# Editing a two-helix minibinder against a bacterial aldolase

The starting design is a 66-residue minibinder whose two helices lie across a surface made mostly of loops on its target, bacterial 4-hydroxy-4-methyl-2-oxoglutarate aldolase. All structures and outcomes here are computed predictions, with no experimental check.

Target sequence: MNFSTADLFDDFDDQLQSCELSFQNFGGVKSFFGQISTIRCHEDNSLICQTLSESGQGKVLVIDGAGSLRRALVGDMIAELARSKDWSGIVVHSAIRDSVAIGNLQIGFKALGTNPRESTKTGSGFRNIPLQVGNICFTPNHWIYCDTDGIEVSPTNLLA

Starting binder sequence: SVKEIIEDFRAAIKFHMDYFRENKDKLTEENKEDFFRRLKQAHKNFKKNVKEEKERERRRGGRGRR

Co-folded model of the target and the binder:
């Protein structure tokens, strides 16, 4: 489905919140949307892997690593897993790696930046919680809309 | 290294407990139960990782022991 975050905001201003952080676009799909699934983790990608191994059903996973660029939370293997499980996209409030390979995948992908150093795998973290990032709230099962201009969220599917 | 594994785990625990402490009232009971279950499993994984790394270091370091 084609949409623009600017047009959506023009049409649905009072139902949208716009993220005030600028993320870089890495995936092969530049416009993507879906229901929000969330993770908060610290330099540990075990929970991310477990979550993305589930059927995505067109959802977008929003990962809050607290903006850390010290280690990559997602690389090409995890991104490929997400694509294969029908996730619409991934938004990473931290670093990723394998950016060229990720750019060849048909999945939405935003992150703050890159780091070649991989995260640890202990499995700690929070899943399915509200995330406060970019002065807005990413609420599980609300809706997220992404394109090259930014990220915005709403309680209901505005593209239905 | 064993030292790095221990330091990473300590940092992760502090990070999560600070978040939990600051946001406890915003979490559902399901969120809290899931978090503590995952933390318990992460502690088990940490102990396994330390044991495996000590074995690797022992094999590498045994050549120079006196």
């Amino acid at each position: 489905m084609n949409f623009s975050t600017a047009d959506l905001f023009d049409d649905f201003d009072d139902q949208l919140q716009s993220c005030e952080l600028s993320f870089q676009n890495f995936g092969g799909v530049k416009s993507f949307f879906g229901q929000i699934s969330t993770i908060r983790c610290h330099e540990d990608n075990s929970l991310i892997c477990q979550t993305l191994s589930e059927s995505g059903q067109g959802k977008v996973l929003v990962i809050d690593g607290a903006g850390s660029l010290r280690r990559a939370l997602v690389g090409d293997m995890i991104a490929e897993l997400a694509r294969s499980k029908d996730w619409s996209g991934i938004v990473v409030h931290s670093a990723i790696r394998d950016s060229v390979a990720i750019g060849n995948l048909q999945i939405g992908f935003k992150a703050l930046g890159t780091n070649p150093r991989e995260s640890t795998k202990t499995g700690s973290g929070f899943r399915n919680i509200p995330l406060q990032v970019g002065n807005i709230c990413f609420t599980p099962n609300h809706w997220i809309y992404c394109d090259t201009d930014g990220i915005e969220v709403s309680p209901t599917n505005l593209l239905a | 290294s064993v030292k790095e594994i221990i330091e990473d785990f300590r940092a992760a625990i502090k990070f999560h407990m600070d978040y939990f402490r600051e946001n406890k009232d915003k979490l559902t009971e399901e969120n809290k139960e899931d978090f503590f279950r995952r933390l318990k499993q992460a502690h088990k994984n940490f102990k396994k990782n330390v044991k495996e790394e000590k074995e690797r270091e022992r094999r590498r370091g045994g050549r120079g022991r006196r």

On the binder's first helix, E4 and D8 form salt bridges with target R117 and R71, respectively. Binder F15 rests against target R40, C41, H42 and A66, while binder H16 hydrogen-bonds to target S124. Binder H16, Y19, F20 and F35 gather around target F126, and L27, in the binder's connecting loop, touches target I129.

On the second helix, N31 and N45 hydrogen-bond to the target backbone at N128 and T122, respectively. Binder R38 reaches target L47 and Q50, close to the like charge of target R127.

## A11V and Q41K

This mutant ranks lower than the start. Originally, binder A11 grazes target H42 and binder Q41 has no stable partner. The mutant cannot be placed reliably, so contacts do not explain the decline.

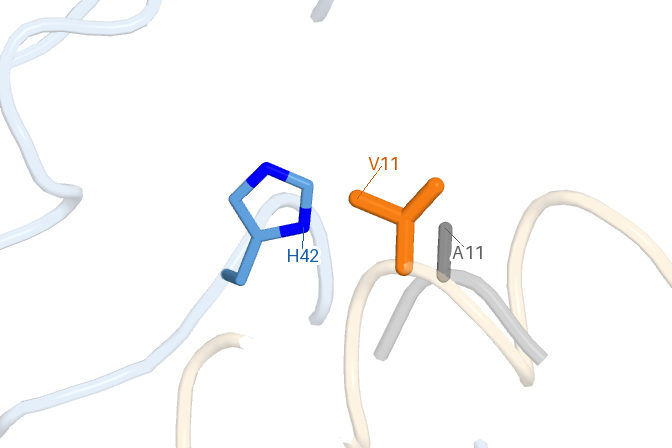
A11V beside target H42, with the old side chain in gray, the new one in orange and the target in blue. Here and below, any dashes link polar atoms that lie close in one sampled model; the text counts only contacts that most of the models share.

## A12P and Y19W

Predicted affinity decreases, and no dependable pose emerges. Proline may disrupt the first helix, while tryptophan may be too bulky where binder Y19 fits against target R40, F126 and I129.

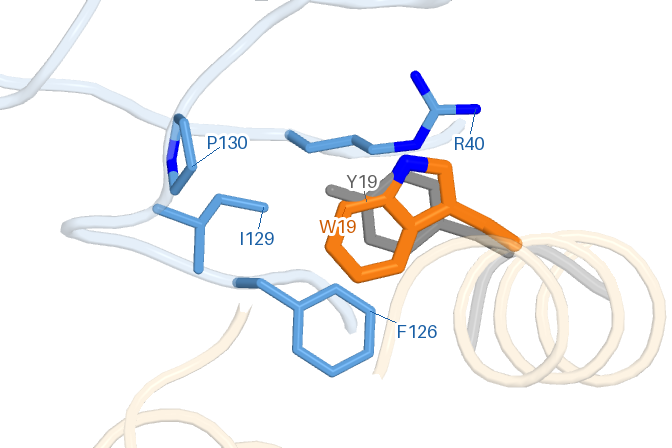
Y19W with target R40, F126, I129 and P130.

## A12H, D34T and F35L

The mutant ranks far lower, and its placement is uncertain. Binder A12 and D34 only brush the target, whereas binder F35 leans on target F126. Crowding at position 12 and loss of the aromatic ring at 35 are both plausible costs.

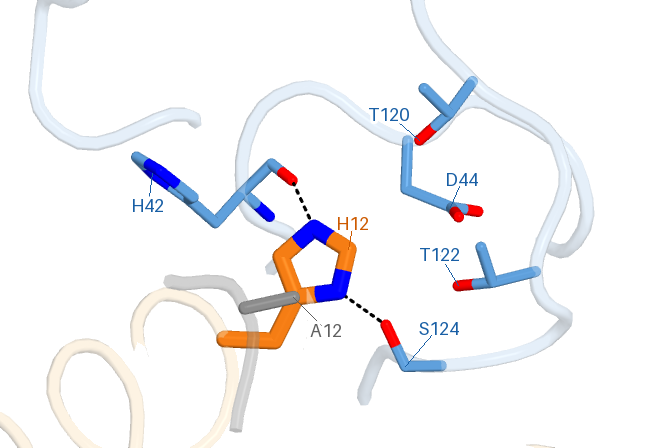
A12H with target H42, T122 and S124.

## H16D

Predicted affinity increases greatly, making this the running best. Histidine lies against target C41, S124 and F126. Aspartate keeps the S124 hydrogen bond and the F126 contact, and adds a hydrogen bond to the backbone of target G125. Binder F9 and N45 also settle against target T122.

A short carboxylate readily accepts hydrogen bonds from hydroxyls and backbone amides, which probably helps it fit this loop in the present design.

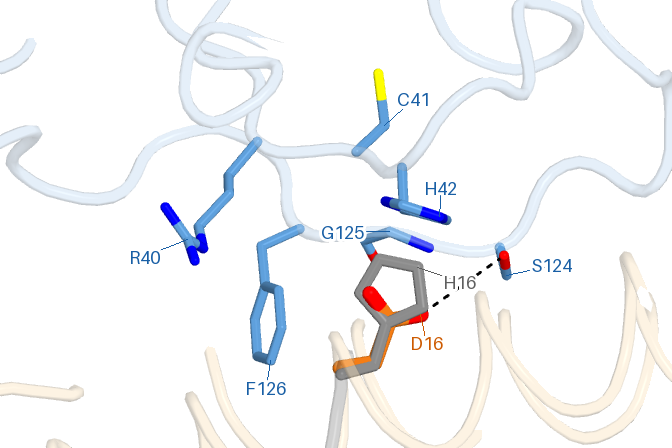
H16D with target C41, S124, G125 and F126.

## D8G and A11V

This pair ranks far below the running best. Valine makes fuller contact with target H42, but glycine gives up binder D8's salt bridge to target R71 and its contact with target T120. That loss, along with glycine's tendency to loosen helices, may outweigh the added packing.

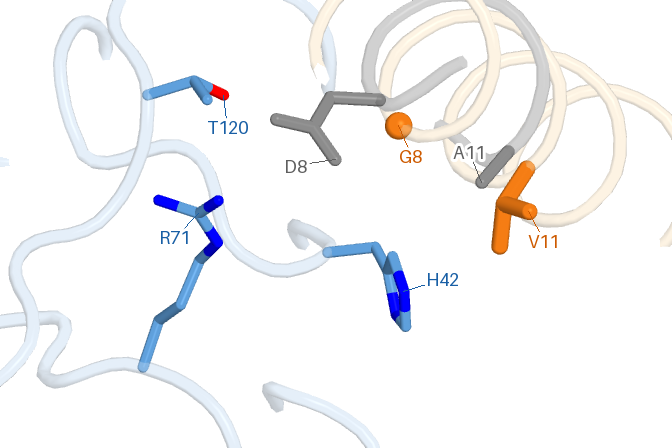
D8G and A11V with target H42, R71 and T120.

## D8Q and Y19Q

Predicted affinity decreases sharply, with no trustworthy pose to inspect. Glutamine supplies neither the charge that pairs with target R71 nor the ring that lies against target F126 and I129, so either edit could be responsible.

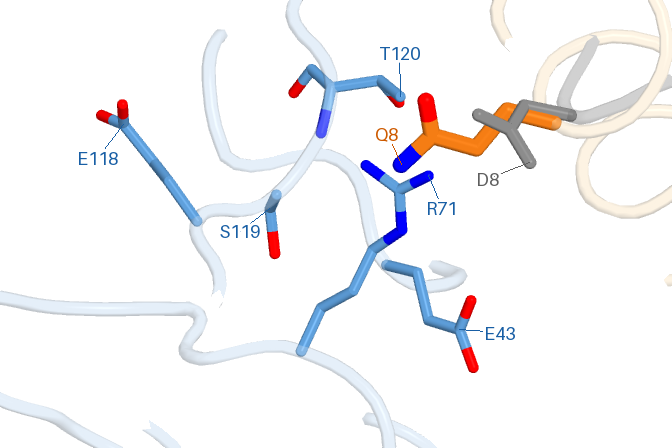
D8Q overlaid on the earlier pose, with target E43, R71 and T120.

## Y19R and F20K

The result is a far lower rank and an unresolved placement. Both original rings touch target F126. Their flexible, positive replacements probably suit that nonpolar patch poorly, and the new arginine may also repel target R40.

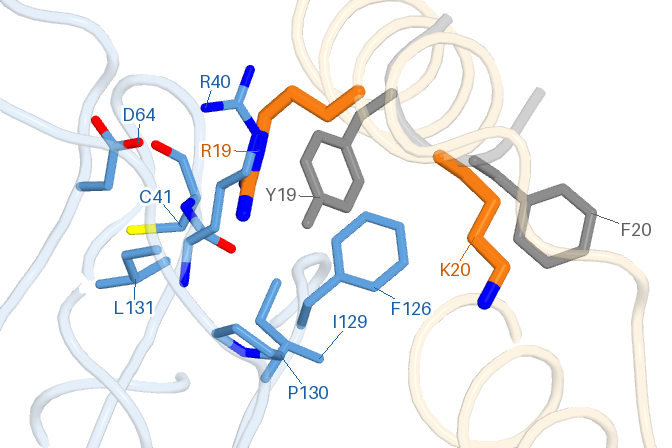
Y19R and F20K overlaid on the earlier pose, with target R40, F126 and I129.

## D16H, Q41R and F46L

Predicted affinity decreases steeply. Restoring histidine removes the aspartate that bonds to target S124 and G125, while binder Q41 and F46 have little contact to lose. Undoing the earlier gain may contribute, but the new pose is too uncertain to tell.

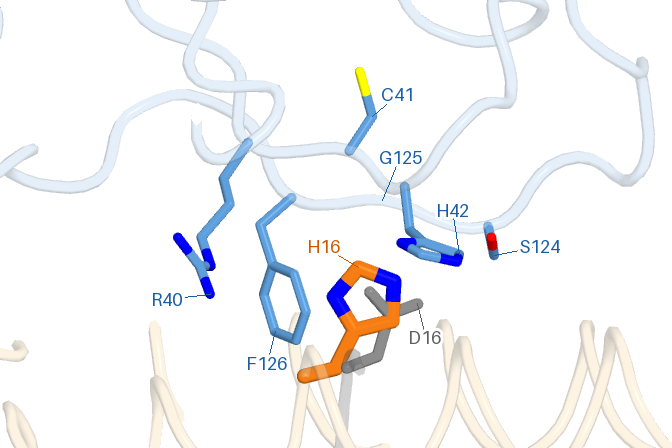
D16H with target C41, S124, G125 and F126.

## R38N and F46L

This mutant ranks higher, and both edits join H16D in the running best. Asparagine preserves the contact with target L47 and adds a hydrogen bond to the backbone of target G125. Leucine, like the phenylalanine before it, only skims target T122.

Binder D34 now forms a salt bridge with target R127, although binder R37 also approaches that arginine and binder E4 loses its bridge to target R117. Removing the positive charge at 38 may ease the new pairing, but the two edits are not tested separately.

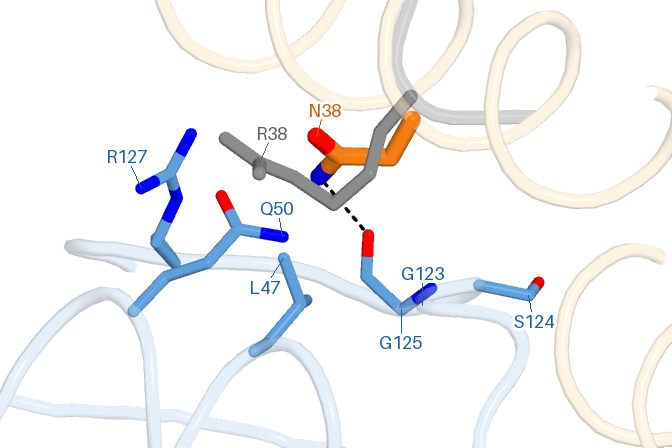
R38N with target L47, Q50, G125 and R127.

## F20I, L39R and N45T

A large decrease in predicted affinity follows. Isoleucine still meets target F126, and arginine finds no lasting partner where leucine grazed target S124. Threonine touches target K121 but lacks asparagine's hydrogen bond to the target T122 backbone. Losing that bond, as well as the salt bridge to target R127, could account for the drop.

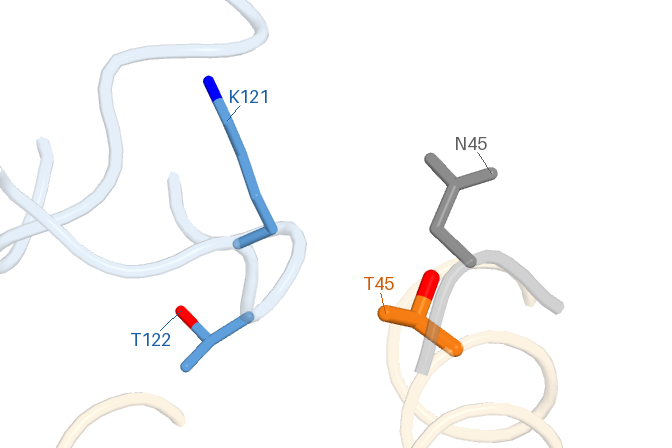
N45T with target K121 and T122.

## D34G, N38R and A42F

Together these edits rank far lower. Arginine bonds to the target backbone from G123 to G125, and phenylalanine extends alanine's packing to target G123. Glycine, however, removes the salt bridge to target R127 and may destabilize the second helix. Added contacts alone do not ensure higher predicted affinity.

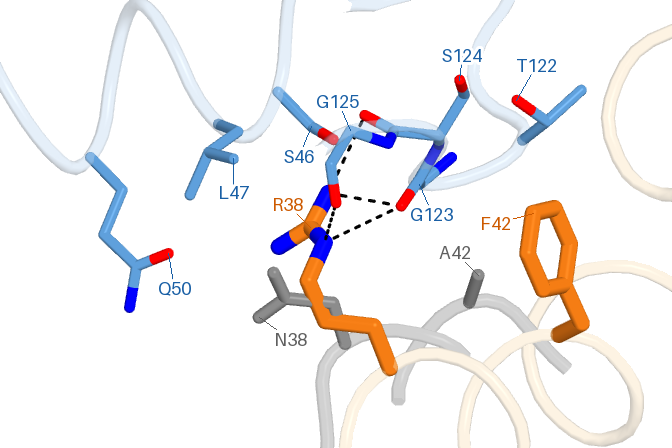
N38R and A42F with target L47 and T122 through G125.

## Y19Q and L39F

Predicted affinity decreases markedly, and the binder has no well-defined position. Binder L39 has only a glancing contact with target S124, so the likelier cost is losing the tyrosine ring against target R40, F126 and I129.

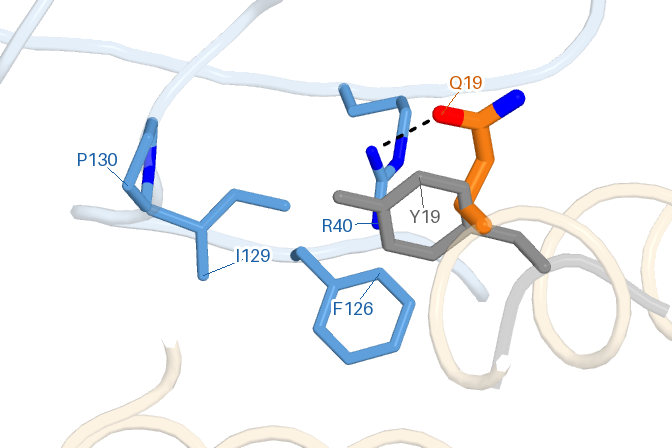
Y19Q with target R40, F126, I129 and P130.

## N38R and N49Q

The mutant ranks lower. Glutamine retains the hydrogen bond to the target K121 backbone. Arginine stays against target L47 but loses the bond to target G125, and binder D34 parts from target R127. This fits the idea that a positive charge at 38 interferes with that salt bridge.

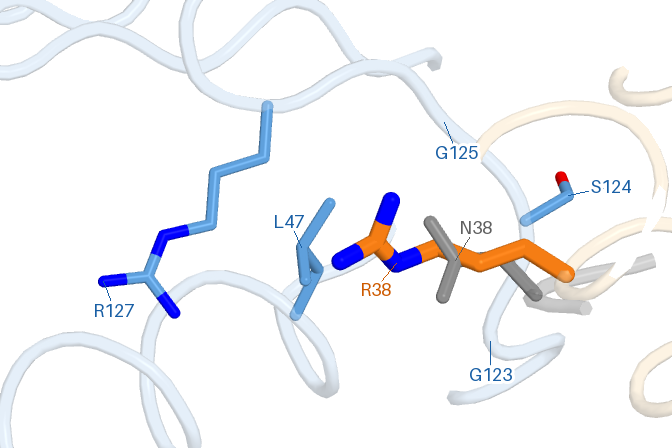
N38R with target L47, G125 and R127.

## D34Y

This single edit greatly decreases predicted affinity. Tyrosine trades the salt bridge for packing against target L47 and R127 and a hydrogen bond to target Q50. Farther away, binder F9 loses target T122 and binder N49 loses its bond to target K121. A small acidic residue appears to suit this spot better than a large ring.

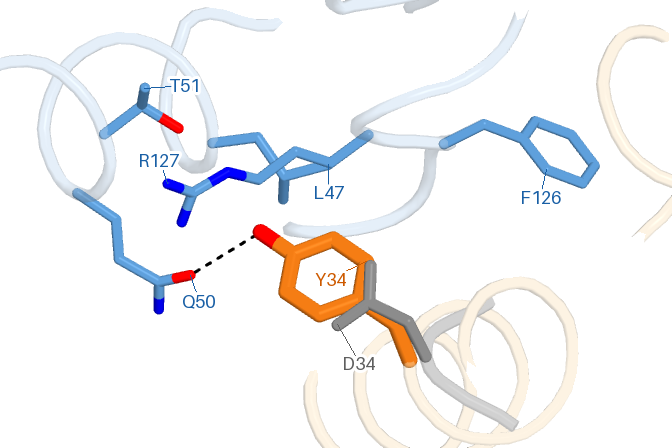
D34Y with target L47, Q50 and R127.

## A11L, F20I and N31S

The combination ranks far lower. Leucine, like alanine, scarcely reaches target H42, and isoleucine remains against target F126. The shorter serine loses asparagine's bond to the target N128 backbone and most of its contact with target I129. Binder D16 also loses its bonds to target S124 and G125, suggesting a poorer fit along the loop.

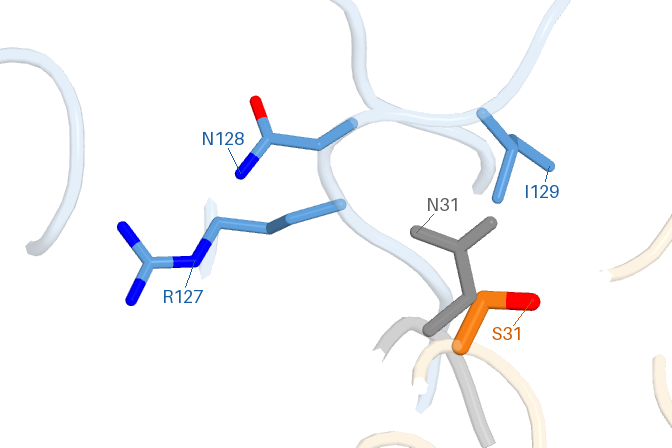
N31S with target R127, N128 and I129.

## F15Y, D16H and Q41R

Predicted affinity increases, and all three edits pass into the running best. Tyrosine keeps the ring's contacts with target R40, H42 and A66 and adds a hydrogen bond to R40. Arginine reaches target Q50 with a hydrogen bond, where glutamine only brushed target T122. Histidine exchanges aspartate's hydrogen bonds for packing across target C41, S124, G125 and F126.

This design differs from the far lower-ranking D16H, Q41R and F46L mutant only by F15Y and R38N. The value of an edit therefore seems to depend on the rest of the binder, and histidine may simply be tolerated here.

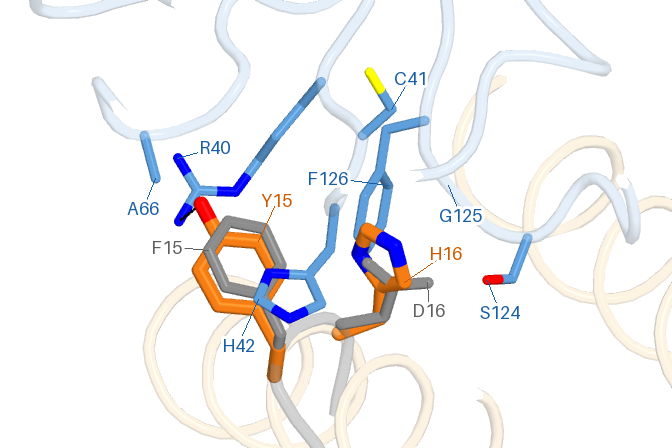
D16H and F15Y with target R40, H42, S124 and F126.

## N38R and R41N

Swapping these residues sends the design far lower in rank. Position 38 still touches target L47 but no longer bonds to target G125, and the shorter residue at 41 loses target Q50. Net charge is unchanged, which suggests that the placement of charge and side-chain length matters.

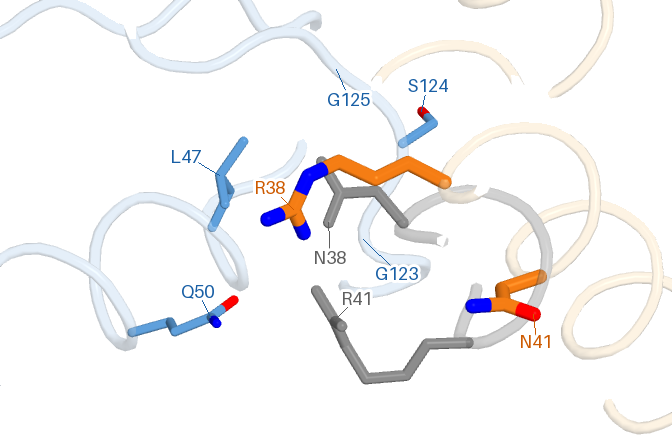
N38R and R41N with target L47, Q50 and G125.

## F35V and R41L

Predicted affinity decreases substantially, and no convincing pose is found. Valine may be too short to replace the ring against target F126, and leucine's side chain cannot hydrogen-bond to target Q50.

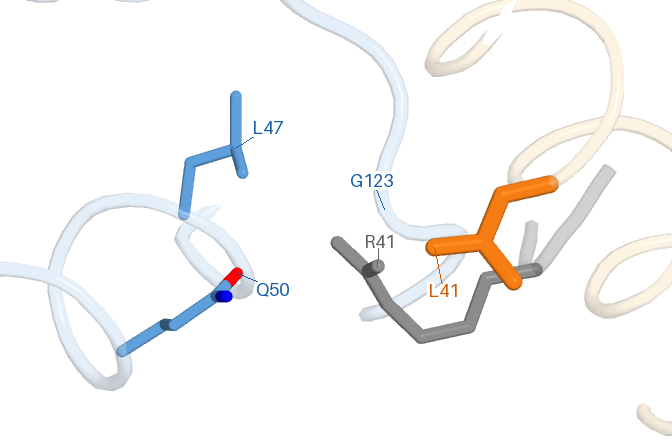
R41L with target L47, Q50 and G123.

## Y19L and L27Y

This mutant ranks far lower. Leucine keeps contact with target R40 but loses target F126 and I129. The new tyrosine lies against target I129 and P130, where binder L27 only grazed the loop. The binder shifts, and its D8 loses target R71 and T120. A ring at 27 apparently cannot stand in for the one at 19.

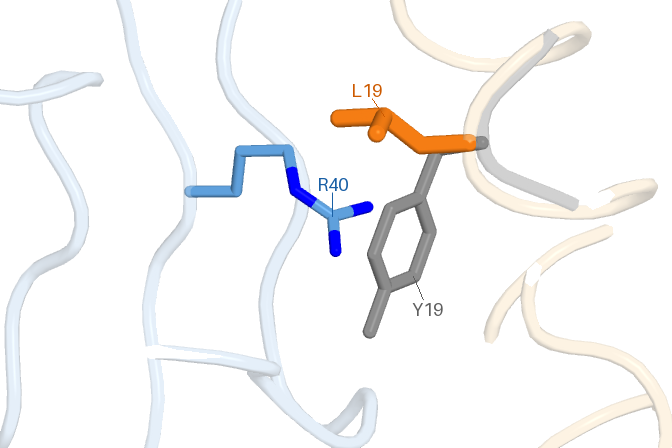
Y19L beside target R40, with the old binder overlaid on the new pose.

## The best design and what this target favors

The overall best comes from the F15Y, D16H and Q41R mutant. It ranks far higher than the start and has a confidently predicted interface. With position 16 back to histidine, its net edits are F15Y, R38N, Q41R and F46L.

Final binder sequence: SVKEIIEDFRAAIKYHMDYFRENKDKLTEENKEDFFRNLKRAHKNLKKNVKEEKERERRRGGRGRR

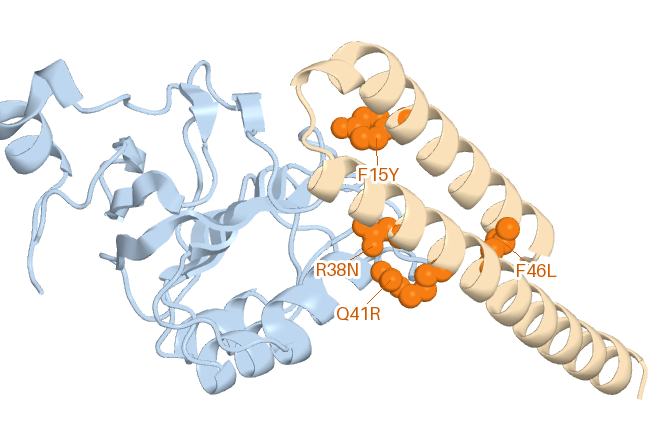
The final complex, with the target in pale blue, the binder in pale orange and side chains that differ from the start as orange spheres.

The predictions favor aromatic binder residues Y19, F20 and F35 around target F126, with binder Y15 offering both a ring and a hydroxyl to target R40. They also favor acidic binder residues at 8 and 34, facing target R71 and R127. Binder asparagines at 31, 38, 45 and 49 supply hydrogen bonds to the target's loop backbone, and a long polar side chain at 41 reaches target Q50. Binder position 16 can hold aspartate or histidine, depending on context.

The predictions disfavor replacing binder Y19, shrinking or charging the aromatic cluster, removing the acid at 8 or 34, restoring arginine at 38, and putting glycine or proline in the helices. Larger residues at 11 and 12 appear only in lower-ranking mutants. Most of these preferences are inferred from combined edits, with H16D and D34Y providing the most direct evidence.